Side chains at a strand edge: a minibinder for WD repeat domain phosphoinositide-interacting protein 4

The surface covered by this binder was a patch of beta strands and adjoining loops on WD repeat domain phosphoinositide-interacting protein 4 from aphids (Aphididae). It presented backbone groups available for hydrogen bonding, among a mixture of hydrophobic and charged side chains.

Target sequence: MNEKGIISLSFNQDHTFFACCTETGVRIYNVEPLSLRERFDLGGVSKCEMLNSSNFIAIVSGGKYPKYCQNTVLVYDAVLEKFVMEVICASSVKSVLMRRNKMIVVTMDKISVFTFPTVIKHIINLETRPNPMGLCEITPLETSTKQIIAYPGNKIGSVHIMDVSNLEATSSSAPAILNAHQGEISCLAINRLGTLVASASAKGTLIRIWDTCHKVKVAELRRGSDTATLYCINFSPNSEFLCCSSDKGTIHIFAVIESDLNRRSSLSPFSFFSSYCQSQWALATFTVPPEVGCICTFLTLDTVAAICLDGTYHKFAFSKDGTSRRKSYQIYLHNCEDDEF

The starting minibinder had 92 residues: MLEKIRKLAERIAEKAKESSNNKDERSAELEKDGPNKYRLVLEQRKRDEKGDIYDQIIRRFGPSVREDGNLEAFEKSLKELEEFLDEEIAAN

Backbone model:
């Protein structure tokens, strides 16, 4: 937790907004152009999930002095200026995801899926291994025919994929299993259509990309040779590229579809058994402050935003030839107690 | 006007109880939301096979109604909740 009182950052479903959770509440920003759109004085908040650009936000209290119990998801209606729903769990809530017709609540050892907005019918109740990071991803685009969730599986390093397009059928189905890494899963992402899942372990050297239909690895991306904590992985809207942030302060950009644009491993001569198994290095990189939490996303086909817990916003451009340059730098928050827009 | 609001809420409370089963216990009531202002609230307790509560859900329906105010928004909220409860009763 820093001097500015910022606790966490998250994008909405299409990455057009981000929520900044602070010791005094939640601030909602446009990602591009950067501007503060809403401020909610809800006390310390550790998690916030927007529902697209609607008047609903789901929060979990946190920070130094949480105003509400941390085992409770509170849904706030910005039009009514009141909480309209509470989901009270048996343990602390680690993550919340919302879509127009479902809500997902993640605790240390359980993932629950509810109907939304009623939230009264509990459709899926999945026991999990300990999940302290609250890792769970769902297909971002609601109109996609491939509605899936991805979460850490029952074996260390595995990822479960479950189809949630028909929730009644889902309750009797077993998840598909990806044996993705040897170590604990620490980061997951799903592309807009739900056709690709990206995974990384706590080691943070490799990002693997999986086809969700055929359940096979389609790419292996090397972020670096040293251990690193990945904060964020996101695909571009058309899945052509992937970006990631880490505690090393480097934003890496990889080509996903035109993988030849990526740099190949120096060990390539020893790995000619399959092109899918070869490690590929980043197409382009950018620098942000190291050891500062950071989320990142694509703004256009050739620009990336990095949004940091130190209150800074960074915009970079890249090209397919691997060149890159900073486009802008802004401060989105000086102090969470400041009333200024 | 308060008596009419209470009667409508009692109808919902009866349906909430009727919709309940071993895994989903439901109750509905009026919640005070200010001076002479009320809001309809549904509570659901979810129980596992052992009978232990593992989730509790509280849903607040619609804007508040004043004791002497217009009932349109309140009745709309009632209809939304009644439709849900009727489906749950039929499924039992």
């Amino acid at each position: 937790m820093n001097e500015k009182g910022i606790i966490s950052l998250s994008f909405n479903q299409d990455h057009t907004f981000f929520a900044c959770c602070t010791e005094t509440g939640v601030r909602i920003y446009n990602v591009e152009p950067l501007s503060l759109r809403e401020r909610f004085d809800l006390g310390g908040v550790s998690k916030c999930e927007m529902l697209n650009s609607s008047n609903f936000i789901a929060i979990v209290s946190g920070g130094k002095y949480p105003k509400y119990c941390q085992n409770t998801v509170l849904v706030y209606d910005a039009v009514l200026e009141k909480f309209v729903m509470e989901v009270i769990c048996a343990s602390s809530v680690k993550s919340v995801l919302m879509r127009r017709n479902k809500m997902i609540v993640v605790t240390m050892d359980k993932i629950s899926v509810f109907t939304f907005p009623t939230v009264i019918k509990h459709i899926i109740n999945l026991e999990t291994r300990p999940n302290p990071m609250g890792l769970c991803e769902i297909t971002p685009l609601e109109t996609s025919t491939k509605q899936i969730i991805a979460y850490p599986g029952n074996k260390i390093g595995s990822v479960h994929i479950m189809d949630v397009s028909n929730l009644e059928a889902t309750s009797s189905s077993a998840p598909a299993i990806l044996n993705a890494h040897q170590g604990e899963i620490s980061c997951l992402a799903i592309n807009r259509l739900g056709t690709l899942v990206a995974s990384a372990s706590a080691k943070g050297t490799l990002i693997r990309i999986w086809d969700t239909c055929h359940k096979v690895k389609v790419a292996e991306l090397r972020r670096g040779s040293d251990t690193a904590t990945l904060y964020c992985i996101n695909f571009s809207p058309n899945s052509e590229f992937l970006c990631c942030s880490s505690d090393k302060g480097t934003i890496h950009i990889f080509a996903v579809i035109e993988s030849d644009l990526n740099r190949r491993s120096s060990l390539s001569p020893f790995s000619f058994f399959s092109s899918y198994c070869q490690s590929q290095w980043a197409l382009a990189t950018f620098t942000v402050p190291p050891e500062v939490g950071c989320i990142c996303t694509f703004l256009t086909l050739d620009t990336v935003a990095a949004i940091c817990l130190d209150g800074t916003y960074h915009k970079f451009a890249f090209s397919k030839d691997g060149t890159s340059r900073r486009k802008s730098y802004q401060i989105y928050l000086h102090n969470c107690e400041d009333d200024e827009f | 006007m308060l008596e009419k609001i209470r009667k409508l809420a009692e109808r919902i409370a009866e349906k909430a109880k009727e919709s309940s089963n071993n895994k989903d216990e439901r109750s509905a009531e009026l919640e005070k939301d200010g001076p002479n202002k009320y809001r309809l609230v549904l509570e659901q307790r979810k129980r596992d096979e052992k009978g232990d509560i593992y989730d509790q859900i509280i849903r607040r329906f619609g804007p508040s109604v004043r004791e002497d105010g217009n009932l349109e928004a309140f009745e709309k909220s009632l209809k939304e909740l009644e439709e849900f409860l009727d489906e749950e009763i039929a499924a039992n």

All structures and outcomes here were computed, so each change in binding is a prediction rather than a measurement. Each step made one or more substitutions in the incumbent, the best design so far, and was judged against it. At the outset, the binder's third strand lay alongside a target strand, with binder Gln56, Ile58 and Arg60 forming backbone hydrogen bonds to target Ile88, Glu86 and Val84, respectively.

The first step, K46Y, replaced a lysine on the binder's second strand that rested against target His122. Predicted affinity was far lower. The variant could not be placed reliably on the target, perhaps because a rigid aromatic ring did not fit where the flexible lysine had lain.

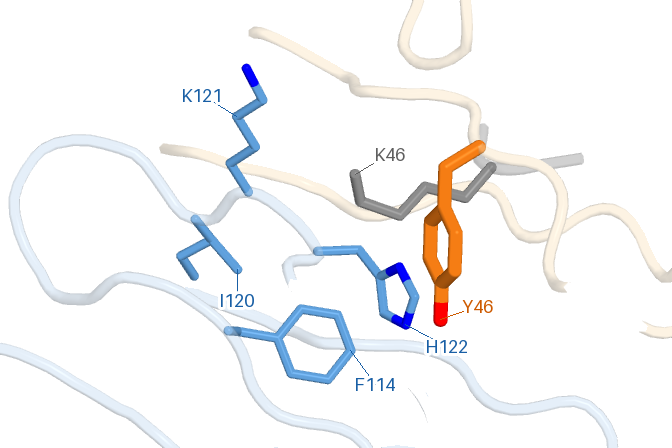
K46Y near target Phe114, Ile120, Lys121 and His122, with the old side chain in gray, the new one in orange and target residues in blue. Throughout, dashed lines are the polar contacts of just the one model drawn; the text counts only contacts that most of the models share.

R60E reversed a charge on the third strand, where binder Arg60 touched target Val84 and formed a salt bridge with target Glu86. The substitution was predicted to be severely damaging, and no dependable complex emerged. A glutamate here would probably have turned the attraction to Glu86 into repulsion.

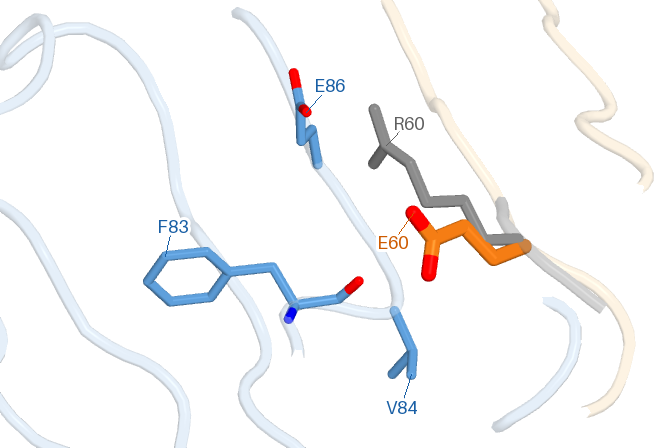
R60E, laid onto the incumbent's pose, beside target Phe83, Val84 and Glu86.

On the same strand, I57T changed an isoleucine that lay against target Val87 and Phe114. By the model, this variant was much less likely to bind, and its position was uncertain. Threonine is smaller and more polar, so it presumably covered that hydrophobic pair poorly.

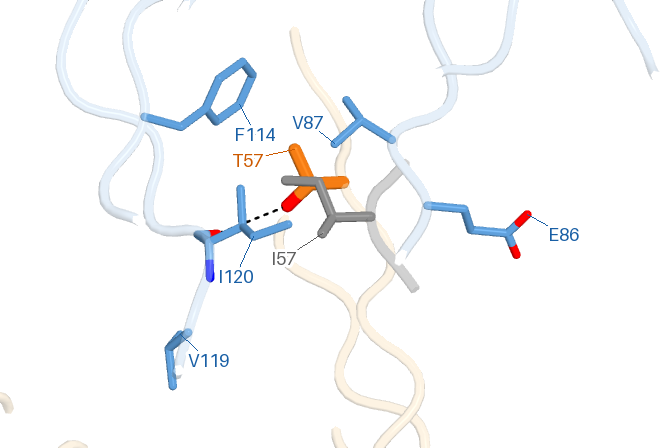
I57T with target Glu86, Val87, Phe114, Val119 and Ile120.

Next came S77R, on the binder's second helix, where the serine had no consistent contact with the target. The modelled interface improved greatly, and the variant became the incumbent. Arginine made no consistent contact either, so its own interactions did not explain the gain.

The binder did move, however. Its Asp55 gained a backbone hydrogen bond to target Ala90 and its Lys46 reached target Asn125, while its Gln56 left target Ile88 and its Ile57 left target Phe114. The strand pairing had apparently slipped by one residue. Since side chains alternate between the two faces of a strand, such a slip gives them new surroundings.

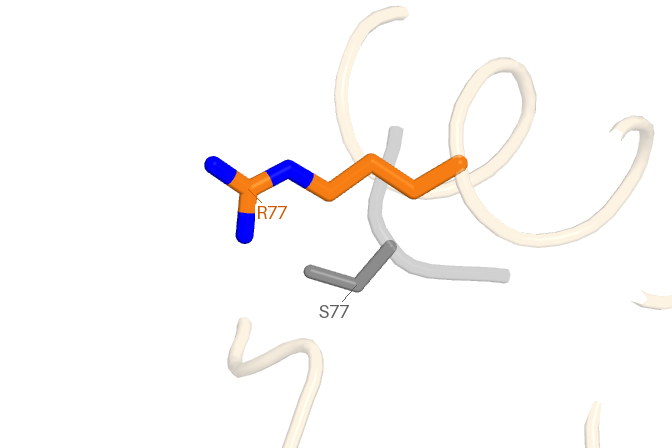
S77R, with no target residue near enough to be drawn.

K46N shortened the binder lysine that now touched both His122 and Asn125 of the target. Predicted affinity was lower. Asparagine only grazed target Phe114 and His122, and the binder shifted, losing the backbone bond from its Asp55 to target Ala90. The short amide may have lacked the hydrocarbon surface that lysine offered the histidine.

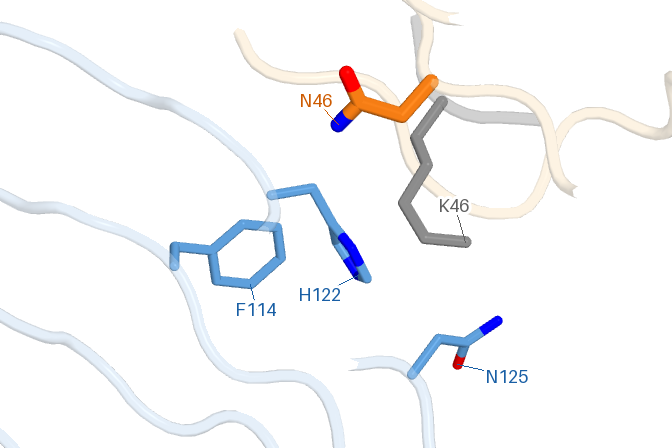
K46N with target Phe114, His122 and Asn125.

R59E altered a third-strand arginine that held target Glu86 through backbone pairing, side-chain packing and a salt bridge. The modelled interface deteriorated sharply, leaving no trustworthy placement. The likely cause was the meeting of two negative charges directly across the paired strands.

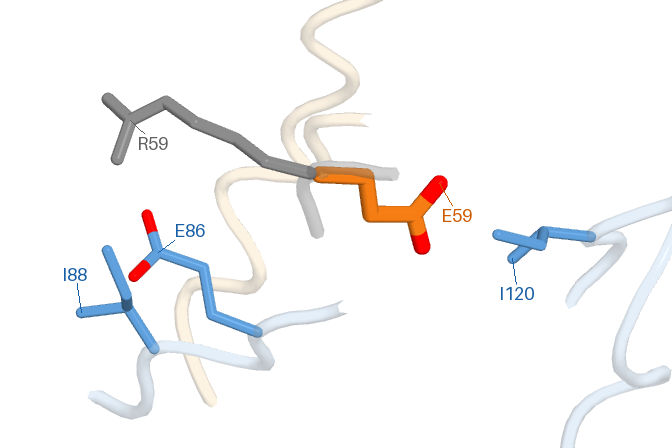
R59E, laid onto the incumbent's pose, with target Glu86, Ile88 and Ile120.

The following step combined D33Q, Q44Y and F84Q. In the binder, first-strand Asp33 had formed a salt bridge with target Lys82, second-strand Gln44 had touched target Ile120 and hydrogen-bonded to its backbone, and second-helix Phe84 had leaned on target Val119. The combination was predicted to be damaging. Neither new glutamine kept a regular contact, and the tyrosine touched Ile120 without the hydrogen bond. Any of these losses could have contributed.

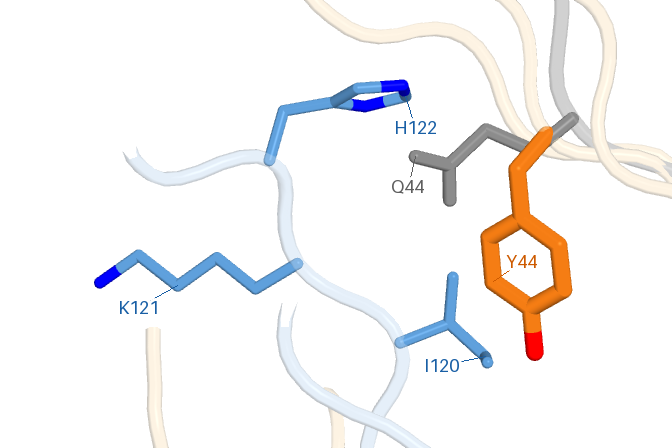
Q44Y beside target Ile120, Lys121 and His122.

R60Q returned to binder Arg60, which in the current pose touched target Thr118 and hydrogen-bonded to the backbone of target Pro117 and Thr118. Predicted affinity was higher, and the substitution was carried forward with S77R. Glutamine kept both bonds, added one to the backbone of target Ile120, and nestled against target Met85, Val119 and Ile120. A neutral amide can both donate and accept hydrogen bonds, which probably suited a loop backbone set among hydrophobic side chains. Nearby, binder Gln56 gave up a bond to target His122 and met target Phe114.

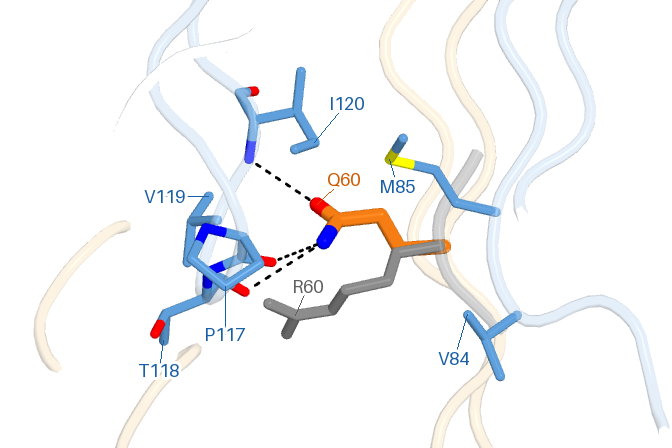
R60Q with target Val84, Met85 and the loop from Pro117 to Ile120.

D24V replaced a first-strand aspartate that had no lasting contact with the target. Predicted affinity was essentially unchanged, and the incumbent stayed. Valine also found no partner, which may explain the indifference, although the backbone bond between binder Asp55 and target Ala90 disappeared.

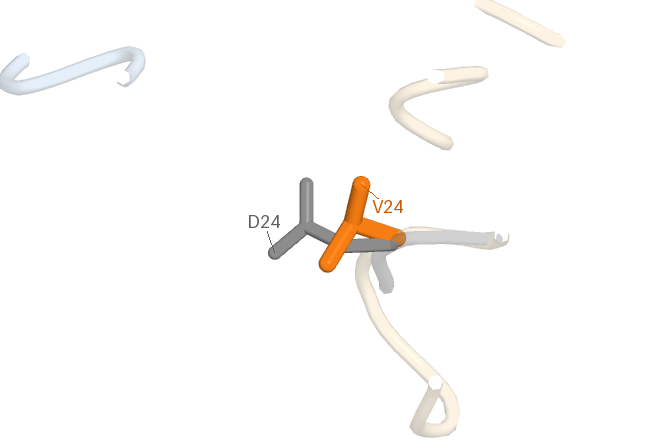
D24V, with no target residue within drawing distance.

K46L, Q56P and Q60G were then made together. Binder Lys46 had touched target His122, binder Gln56 had bonded to target Ser112 and contacted target Phe114, and binder Gln60 had gripped the target loop. The variant was far less likely to bind, by the model. Leucine met target Ile123, proline lay against target Val87 and Ser112, and glycine merely brushed target Val84. Proline lacks a backbone NH and glycine a side chain, so a weakened strand and a released loop were plausible causes, though the effects could not be separated.

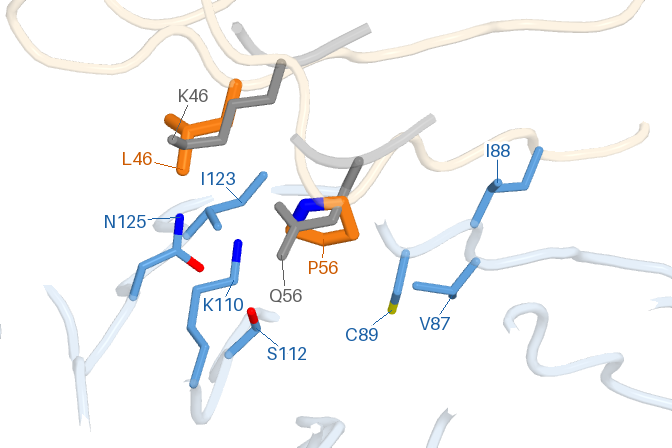
Q56P and K46L among target residues including Val87, Ser112, Ile123 and Asn125.

Another step joined D33S, Q44R and E88D. Binder Asp33 and second-helix Glu88 had made salt bridges with target Lys82 and Lys121, respectively, while binder Gln44 had bonded to the backbone of target Ile120. The modelled interface deteriorated greatly. In a shifted pose, arginine kept the Ile120 bond, serine had no stable partner, and aspartate contacted target Val119 and Ile120. Losing both salt bridges may have mattered, but no single substitution could be blamed.

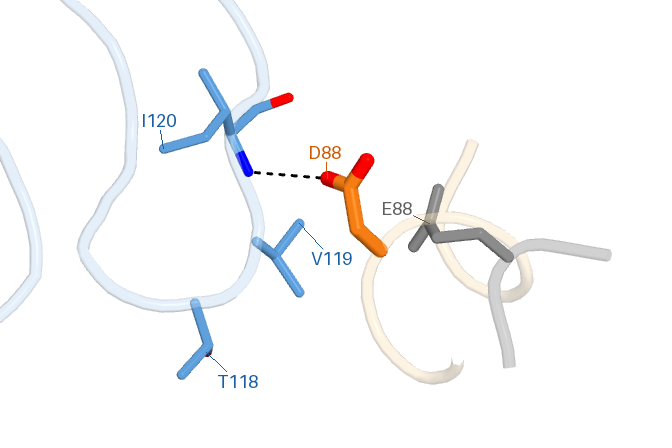
E88D, with the old binder laid onto the new pose, near target Thr118, Val119 and Ile120.

I57T was tried again, with binder Ile57 now paired by its backbone to target Ile88 and resting on that side chain. It was predicted to be tolerated, with no real gain, and was not kept. Threonine preserved both interactions. The substitution that had been so costly opposite target Val87 and Phe114 evidently mattered little here, where a beta-branched, strand-favoring residue seemed sufficient.

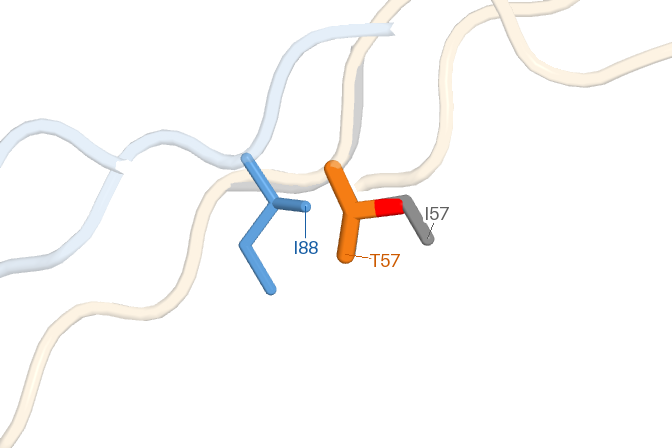
I57T beside target Ile88.

I57T was next accompanied by I58V and F61Y, all on the third strand. Besides the contact of binder Ile57 with target Ile88, binder Ile58 had touched target Val87, Phe114 and Ile120, and binder Phe61 had covered target Val84, Met85 and Glu86. Predicted affinity stayed about level, so the incumbent remained. Backbone pairing survived; valine no longer reached Phe114, and tyrosine lost Met85 but hydrogen-bonded to Glu86. These modest changes may have been individually harmless or may have offset one another.

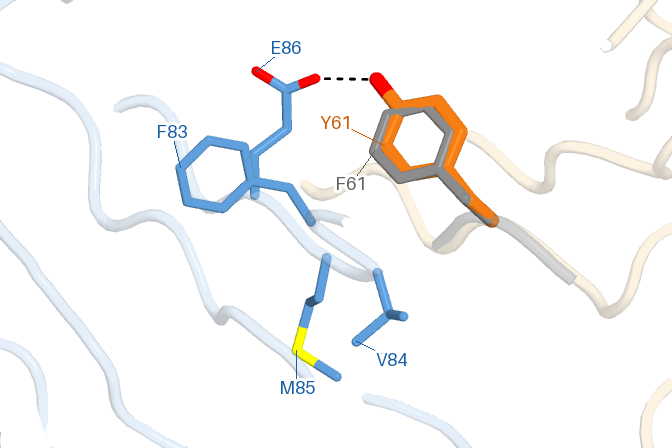
F61Y with target Phe83, Val84, Met85 and Glu86.

Q44F, D55F and I57V followed. Binder Gln44 had bonded to the backbone of target Ile120, and binder Ile57 had paired with target Ile88. Binder Asp55, on the third strand, had three target partners: Ala90 through the backbone, Lys110 through a salt bridge and Asn125 through a hydrogen bond. The set was predicted to be highly damaging, and no bound arrangement could be assigned with confidence. Phenylalanine cannot replace polar side-chain bonds, a reasonable but unisolated explanation.

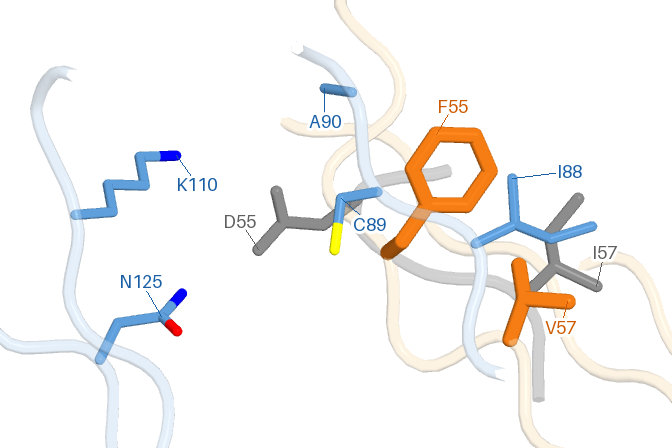
D55F and I57V with target Ile88, Cys89, Ala90, Lys110 and Asn125.

R39H changed a second-strand arginine that made only glancing contact with target Phe83. By the model, the variant was about as likely to bind as the incumbent, which was retained. Histidine formed a hydrogen bond with target Lys82, but a bond at the rim must compete with water and may have been worth little.

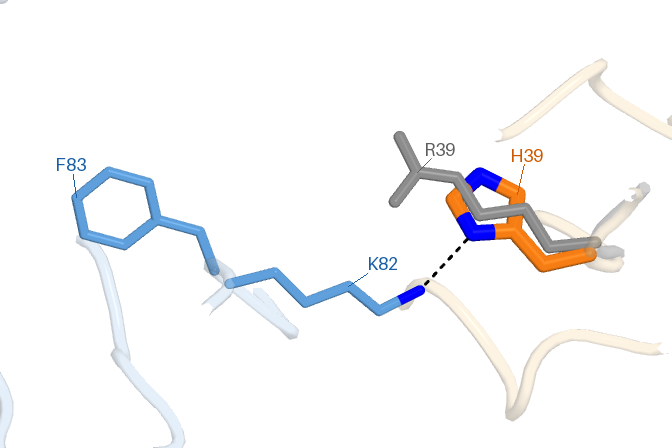
R39H beside target Lys82 and Phe83.

I58K put lysine in place of the third-strand isoleucine seated among target Val87, Phe114 and Ile120. Predicted affinity was much lower, with no convincing position for the binder. Valine had been accommodated here as part of a combination, so the likely difficulty was burying a long, charged side chain in a hydrophobic cluster.

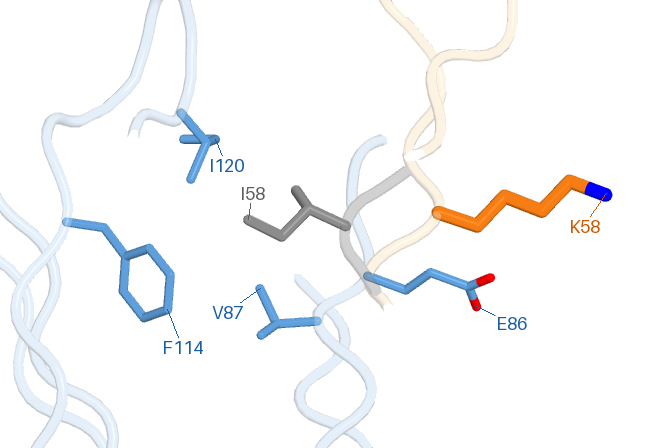
I58K, laid onto the incumbent's pose, with target Glu86, Val87, Phe114 and Ile120.

K46I was combined with E80Q and L81I on the second helix. Binder Lys46 had rested on target His122, binder Glu80 had contacted target Thr118, and binder Leu81 had just reached target Val119. The combination was predicted to be advantageous and became the incumbent. Each new residue kept its predecessor's partner. Elsewhere, binder Lys23 gained a hydrogen bond to target His122, and binder Leu42 and Ile58 met target Val119 and Met85, respectively, although binder Gln60 lost its bonds to target Pro117 and Thr118. Removing charges may have allowed snugger packing, but the credit belonged to the set.

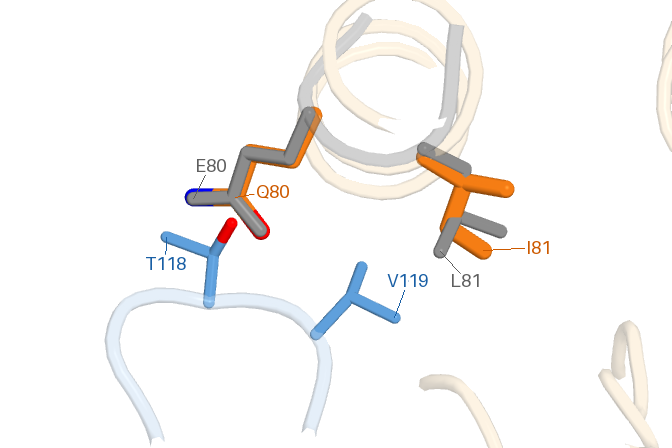
E80Q and L81I near target Thr118 and Val119.

This variant, carrying K46I, R60Q, S77R, E80Q and L81I, was the best of the series. Its interface was confidently modelled, and its predicted affinity was far higher than that of the starting design.

Final sequence: MLEKIRKLAERIAEKAKESSNNKDERSAELEKDGPNKYRLVLEQRIRDEKGDIYDQIIRQFGPSVREDGNLEAFEKRLKQIEEFLDEEIAAN

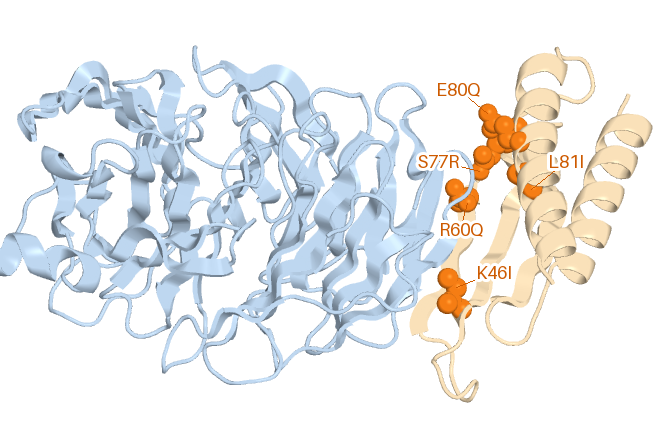
The whole final complex, with the target in pale blue, the binder in pale orange and side chains that differ from the start as orange spheres.

Taken together, the predictions favored a binder that extended the target's sheet, pairing binder positions 55, 57, 59 and 61 with target Ala90, Ile88, Glu86 and Val84. Along that binder strand they favored an aspartate at 55 for target Lys110, an arginine at 59 for target Glu86, a hydrophobic residue at 58 for target Val87, Phe114 and Ile120, and a glutamine at 60 for the target loop. In this register, position 57 accepted isoleucine or threonine, and an aromatic ring served at 61.

Around the strand, the preferred binder offered Gln44 to the backbone of target Ile120, an aliphatic side chain at 46 to target His122, Phe84 to target Val119, and acids at 33 and 88 to target Lys82 and Lys121, though the evidence came mostly from combined substitutions. Binder Arg77 was strongly favored for unclear reasons, and in the final complex it bonded to the backbone of target Thr118. The predictions argued against an acid facing target Glu86, a charge in the hydrophobic cluster, and tyrosine or asparagine at binder position 46. More tentatively, they disfavored proline or glycine in the pairing strand and aromatic rings in place of its polar anchors.